The chemical problem at this site is a large, exposed tryptophan on a loop. Its ring offers a greasy surface to cover, but the loop around it is rich in polar backbone that can take part in hydrogen bonds, and lysines lie nearby. A binder has to deal with both kinds of surface at once.

The target is a DUF5655 domain-containing protein from Clostridium beijerinckii: MIVYTEEDHFKNSSEEIIDLYNRIKEYITSLNDNITIKAKKLEIGFVYNNKIMIDIHLQKRALKIWLSTKWGTIDDSKHLAKDMSKTGHWGNGDYVIQISDDEELEYIFSLIKQVYKIKSNNITY

The binder is a 71-residue helical miniprotein, and its starting sequence, the first template, is: QEPKTPEEMLAVLRDMVDDGSADSAEKDALSDRIVKTGSKKVIRAMLQLAKDRYGEDRYERVKAEVAALLQ

All structures and outcomes below are computed, not measured: each verdict is a structure prediction model's opinion of the interface, not a laboratory result.

In the starting model, the binder's L13, V17, M46, L49, A50 and V62 surround the target's W90. Binder residues S24, K27, D28 and R58 use their side chains to hydrogen-bond to the backbone of the target's 89–91 loop, and R61 forms a salt bridge with the target's D94. Each trial changes the current template, which is replaced only when a variant ranks better.

## Trial 1: position 52

Problem: D52, on helix 3, sits near the target's N50 and K51 without making a firm contact. What happens with D to H at position 52?

Solution: The variant ranks worse, and the template stays. The model no longer settles on a reliable placement, so no new contacts can be read. Losing a negative charge near the target's K51 is a possible reason.

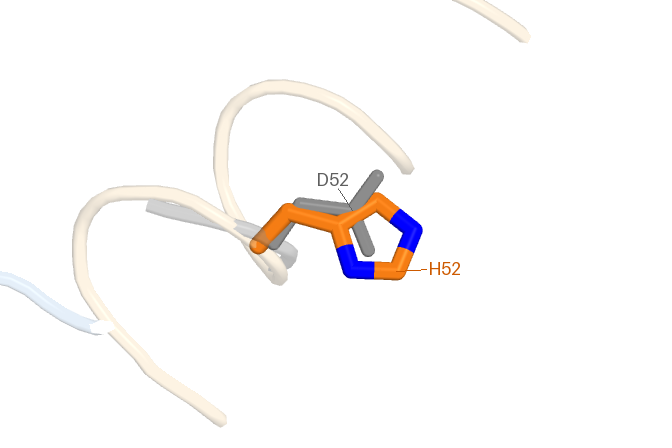
D to H at position 52, laid onto the earlier design's pose, with the old side chain gray and the new one orange; no target residue (blue) is close enough to be drawn. Dashes in these pictures mark polar contacts in a single prediction; the text goes by what most predictions agree on, which may be fewer bonds.

## Trial 2: position 62

Problem: V62, on helix 4, packs against the target's W90. Can a side chain of similar size but more polar character serve there, with V to T at position 62?

Solution: Predicted affinity is lower, and the template is unchanged. The modelled pose becomes uncertain. Threonine's hydroxyl probably suits the greasy face of W90 less well than valine does.

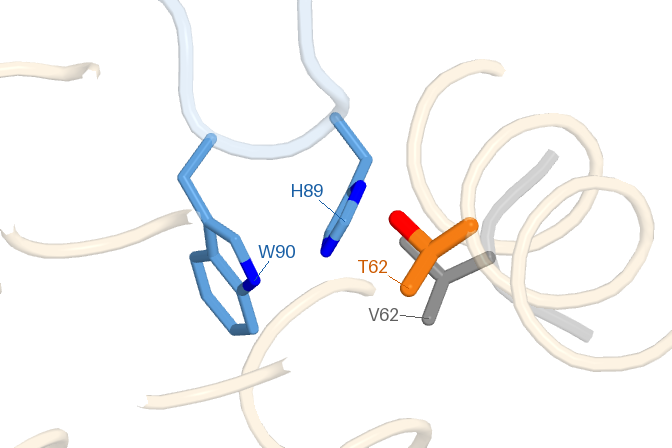
V to T at position 62, near the target's H89 and W90.

## Trial 3: position 31

Problem: S31, on helix 2, both hydrogen-bonds to and packs against the target's W90. Would a big aromatic ring do more, with S to Y at position 31?

Solution: The mutation is predicted to be deleterious, so S31 remains. The model loses confidence in how the two proteins fit together. Tyrosine is much larger than serine, and the space beside W90 may not admit it.

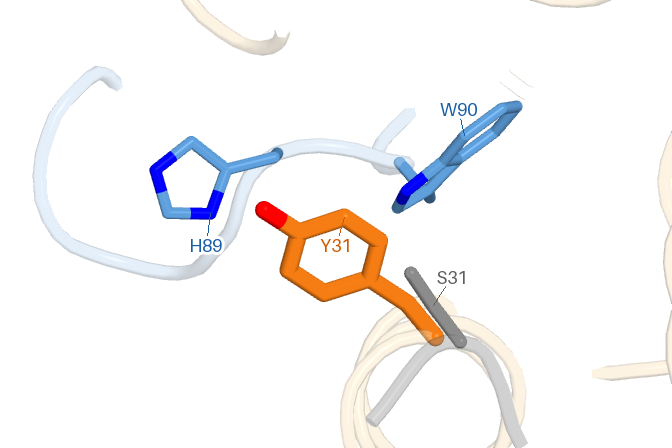
S to Y at position 31, near the target's H89 and W90.

## Trial 4: positions 52, 61 and 65

Problem: Three mutations arrive together: D to R at position 52, R to Q at position 61 and E to D at position 65. D52 lies near the target's N50 and K51. On helix 4, R61 packs on the target's H89 and pairs with its D94, while E65 packs on and hydrogen-bonds to H89. How does the set fare?

Solution: It scores far below the template, which is kept. No dependable interface is modelled, and the damage cannot be divided among the three. One plausible contributor is that glutamine, being uncharged, cannot keep the salt bridge to the target's D94.

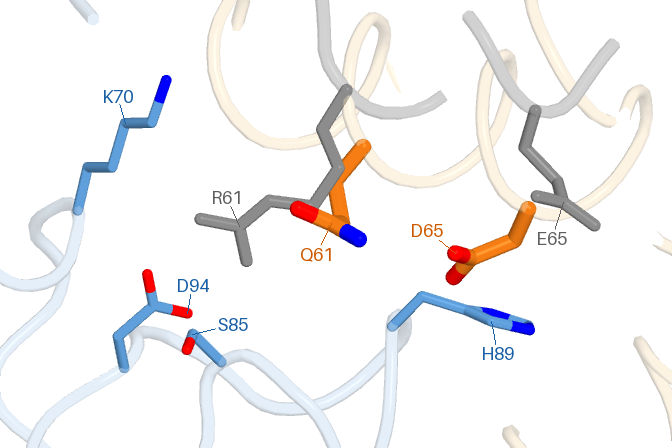
R to Q at position 61 and E to D at position 65, near the target's K70, S85, H89 and D94.

## Trial 5: position 58

Problem: R58, on helix 4, reaches the backbone of the target's H89 and G91 with its side chain. Can a short polar residue replace it, with R to S at position 58?

Solution: The variant is predicted to diminish binding greatly, and R58 stays. The pose is no longer trustworthy. Serine is probably too short to make the hydrogen bonds that arginine makes.

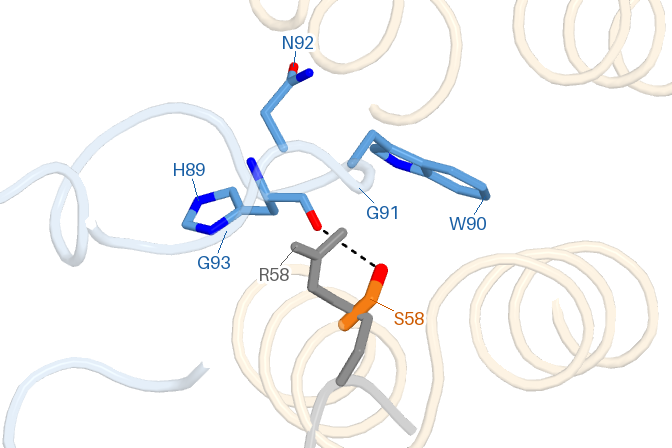
R to S at position 58, near the target's H89, W90, G91, N92 and G93.

## Trial 6: positions 19, 30 and 65

Problem: Again three mutations come at once: D to E at position 19, L to V at position 30 and E to Q at position 65. D19, on helix 1, shares a backbone-to-backbone hydrogen bond with the target's K41. L30, on helix 2, has no steady target contact, and E65 packs on and hydrogen-bonds to the target's H89. What is the joint effect?

Solution: The trio ranks better and becomes the new template, carrying E19, V30 and Q65. The bond to K41 persists. Q65 still packs on H89 but loses its hydrogen bond, and R61 no longer packs there. These contacts do not explain the gain, and no single mutation can be credited.

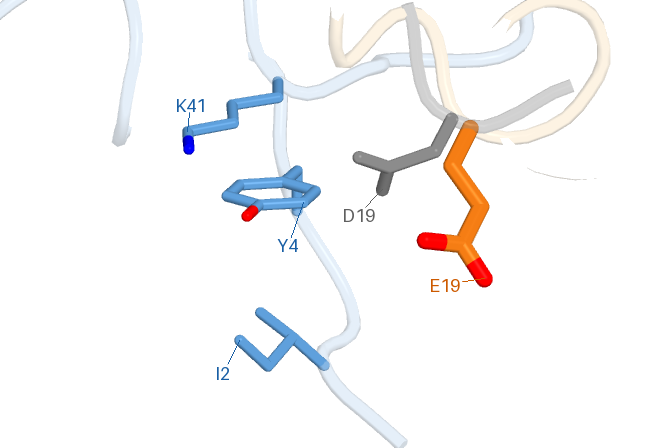
D to E at position 19, near the target's I2, Y4 and K41.

## Trial 7: position 18

Problem: D18, on helix 1, hydrogen-bonds through its own backbone to the target's K38. Since the side chain is not the part making that bond, is it free to change, with D to Q at position 18?

Solution: Predicted affinity is far lower, and the template holds. The model finds no placement it trusts. Removing a negative charge close to a lysine may be part of the cause.

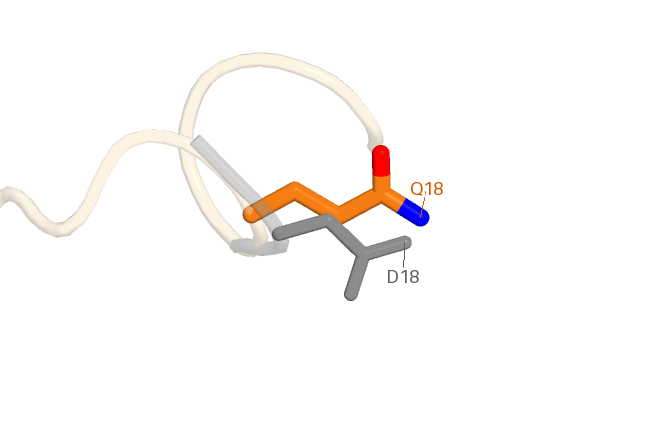
D to Q at position 18; no target residue is close enough to be drawn.

## Trial 8: positions 21, 52 and 58

Problem: The set is S to D at position 21, D to Q at position 52 and R to Q at position 58. S21, in a loop, lies beside the target's K41 and L42; D52 is near the target's N50 and K51; R58 holds the backbone of H89 and G91. Does the combination work?

Solution: It ranks far worse and is dropped, with the interface left unresolved. The separate contributions are unknown, though the loss of R58 is a likely factor, since R to S there is heavily penalized on its own.

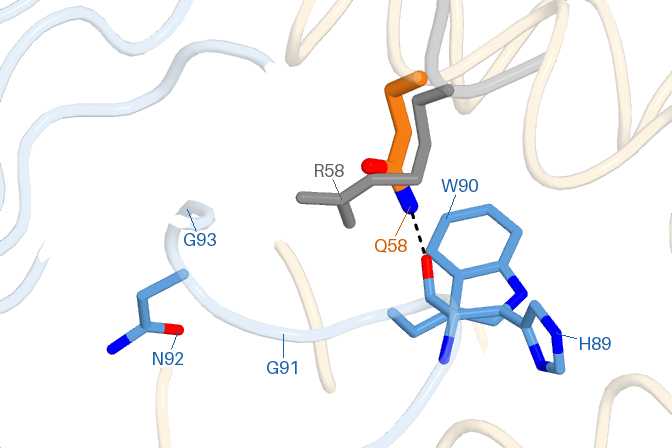
R to Q at position 58, near the target's H89, W90, G91, N92 and G93.

## Trial 9: position 54

Problem: Y54, on helix 3, packs on the target's I52 and W90. How much does its ring matter, judging by Y to S at position 54?

Solution: The mutation is predicted to be strongly deleterious, and Y54 stays. The complex is no longer modelled with confidence. Serine is small and polar, so it probably leaves the surface of I52 and W90 uncovered.

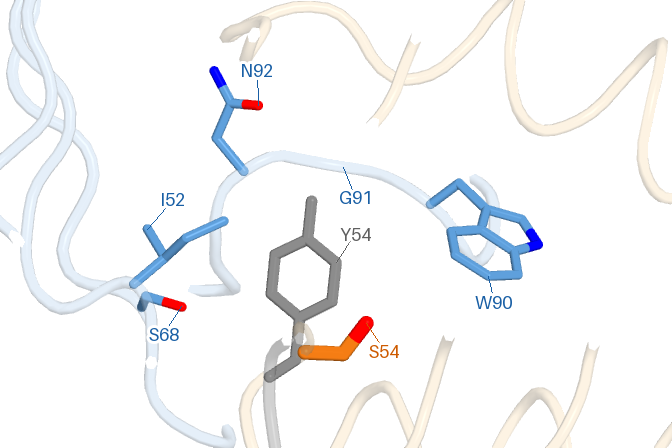
Y to S at position 54, laid onto the earlier design's pose, near the target's I52, S68, W90, G91 and N92.

## Trial 10: position 49

Problem: L49, on helix 3, packs on the target's W90. Does an aromatic side chain suit this spot, with L to F at position 49?

Solution: The variant scores above the template and replaces it, so F49 is carried forward. F49 still packs on W90, and R61 packs on H89 again. A flat, greasy ring is likely a good match for tryptophan here.

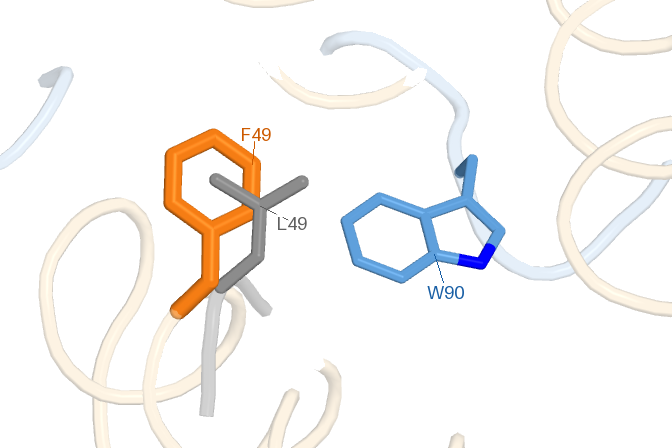
L to F at position 49, beside the target's W90.

## Trial 11: positions 13, 27 and 55

Problem: The mutations are L to Y at position 13, K to R at position 27 and G to Q at position 55. L13, on helix 1, packs on the target's W90. K27, on helix 2, packs there too and hydrogen-bonds to its backbone. G55, in a loop, lies near the target's K51. What do they do together?

Solution: Together they are predicted to diminish binding severely, and the template remains. The model offers no reliable contacts to compare, and the loss cannot be shared out among the three.

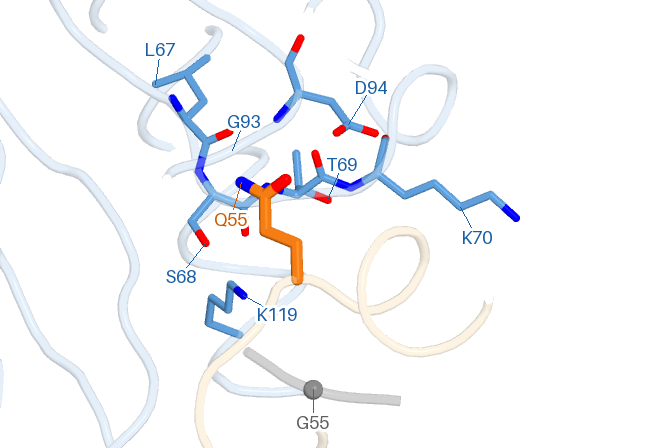
G to Q at position 55, laid onto the earlier design's pose, near the target's L67, S68, T69, K70, G93, D94 and K119.

## Trial 12: position 13

Problem: What does L to Y at position 13 do by itself, where L13 packs on the target's W90?

Solution: It ranks far worse, so L13 stays. The predicted pose falls apart, which shows that this mutation alone is enough for a large loss; the other two in the previous trial remain unjudged. Tyrosine's extra bulk and its hydroxyl probably fit poorly here.

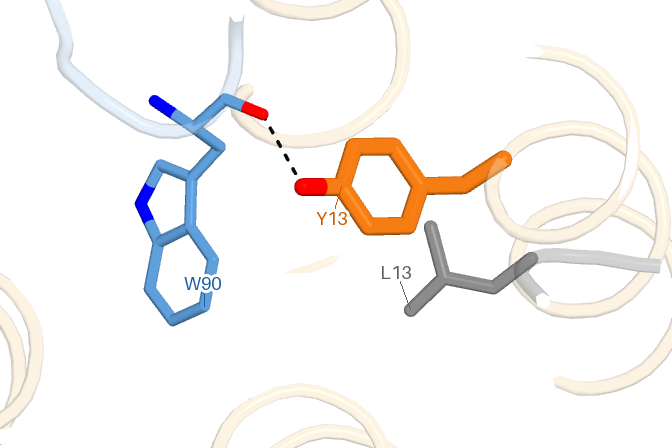
L to Y at position 13, beside the target's W90.

## Trial 13: position 28

Problem: D28, on helix 2, packs on the target's G88 and hydrogen-bonds to the backbone of H89 and W90. Is its charge needed, or only its shape, with D to N at position 28?

Solution: The variant scores far below the template, and D28 is retained. Yet N28 keeps all those contacts and adds a bond to the backbone of T87, while S24 loses its bond to G91. The contacts do not readily account for so large a drop; the missing negative charge may.

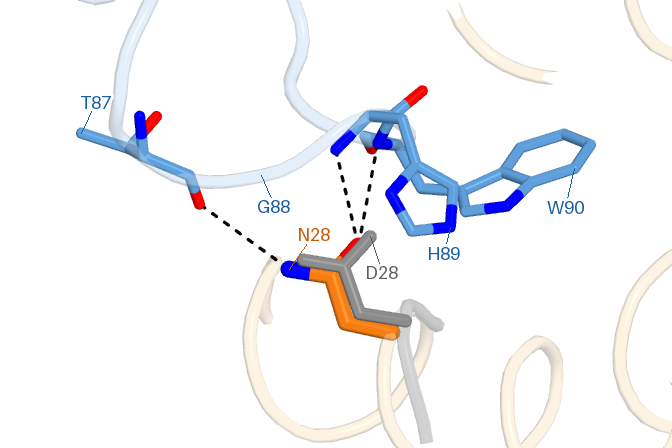
D to N at position 28, near the target's T87, G88, H89 and W90.

## Trial 14: positions 19, 28 and 61

Problem: This set is E to D at position 19, D to P at position 28 and R to H at position 61. E19 has its backbone bond to the target's K41, D28 its bonds to H89 and W90, and R61 its packing on H89 and salt bridge with D94. Can the interface absorb all three?

Solution: Predicted affinity is far lower, and none is kept. No confident arrangement emerges, and the blame cannot be assigned. Proline cannot supply the side-chain hydrogen bonds of D28, which may contribute.

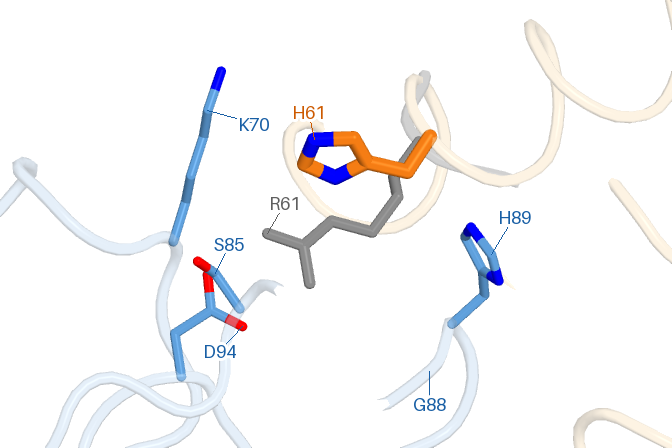
R to H at position 61, laid onto the earlier design's pose, near the target's K70, S85, G88, H89 and D94.

## Trial 15: position 55

Problem: G55, in the loop before helix 4, comes close to the target's K51 but makes little contact. Is there room for a greasy side chain, with G to L at position 55?

Solution: The mutation is predicted to be highly deleterious, and G55 stays. The model cannot place the binder securely. Glycine has no side chain, so leucine's bulk may crowd this loop.

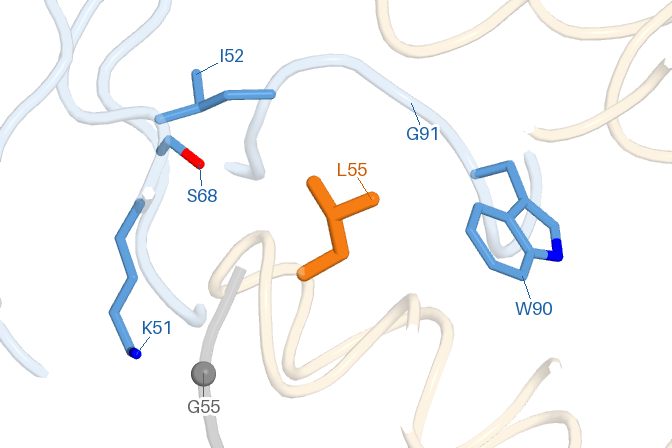
G to L at position 55, laid onto the earlier design's pose, near the target's K51, I52, S68, W90 and G91.

## Trial 16: position 57

Problem: D57, on helix 4, packs on the target's K70. What if a charged residue gives way to a large aromatic one, with D to W at position 57?

Solution: The change is predicted to boost binding, and W57 enters the template. It packs on S68, T69 and K70, and R58 now also packs on H89 and W90. Tryptophan's size likely lets it cover more of the target than aspartate can.

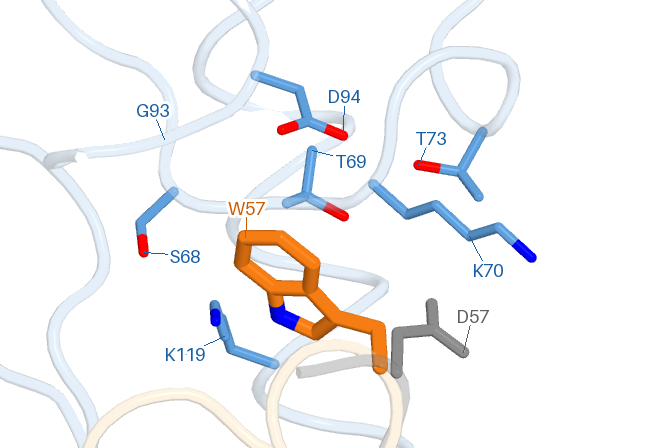
D to W at position 57, near the target's S68, T69, K70, T73, G93, D94 and K119.

## Trial 17: position 54

Problem: Y54 packs on the target's I52 and W90, and its backbone bonds to K119. Can a greasy but non-aromatic residue stand in, with Y to L at position 54?

Solution: It ranks far worse, and Y54 remains. L54 still packs on W90 but loses I52 and K119. Nearby, R53 loses its backbone bond with I52, and R58 shifts from H89 towards N92. Leucine is smaller and lacks the ring, which may be why the neighbouring contacts rearrange.

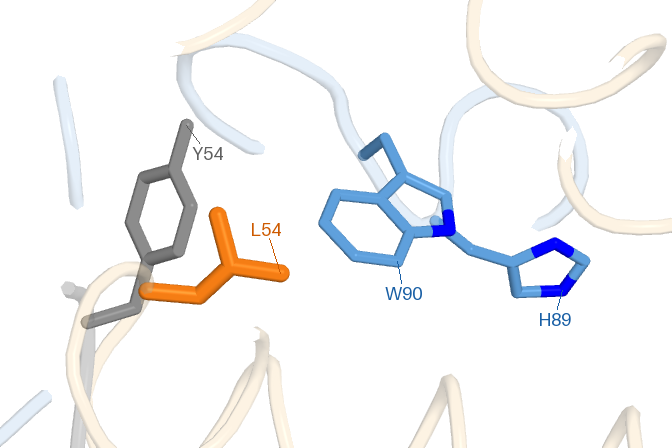
Y to L at position 54, with the old binder laid onto the new pose, near the target's H89 and W90.

## What this target wants from a binder

The last template, from trial 16, is the best design, and it ranks far better than the start: QEPKTPEEMLAVLRDMVDEGSADSAEKDAVSDRIVKTGSKKVIRAMLQFAKDRYGEWRYERVKAQVAALLQ

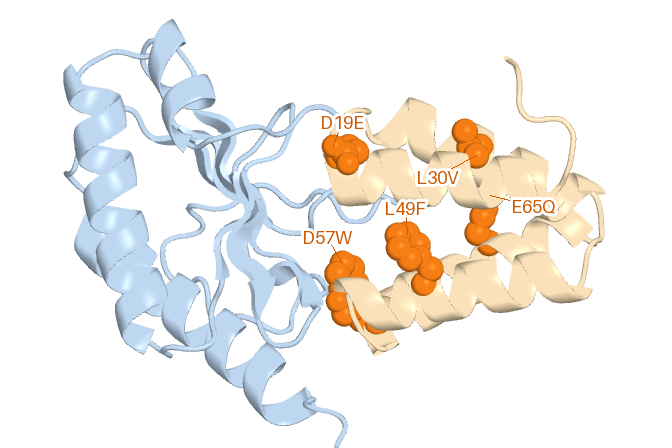
The whole final complex, with the target pale blue, the binder pale orange, and the side chains that differ from the start shown as orange spheres.

The predictions favor a close-fitting, greasy cradle around the target's W90. Position 13 favors leucine over tyrosine, position 62 valine over threonine, and position 49 phenylalanine over leucine. Position 54 favors tyrosine, since both serine and leucine fall far behind. Aromatic rings are not welcome everywhere: position 31 favors small serine over tyrosine.

Around that core, the predictions favor arginine at position 58 to hold the loop's backbone, and aspartate at positions 18 and 28. Aspartate at position 52 also looks preferable: histidine alone ranks worse, while arginine and glutamine fail only in company. Position 57 rewards a broad tryptophan over the target's S68, T69 and K70.

Some lessons stay tentative. R61 pairs with the target's D94, but its replacements were tried only within groups. E19, V30 and Q65 succeed as a set, so their separate worth is unknown. What the predictions advise against is clearer: polar swaps in the core, loss of negative charge at positions 18 and 28, and added bulk at G55, where leucine alone is heavily penalized.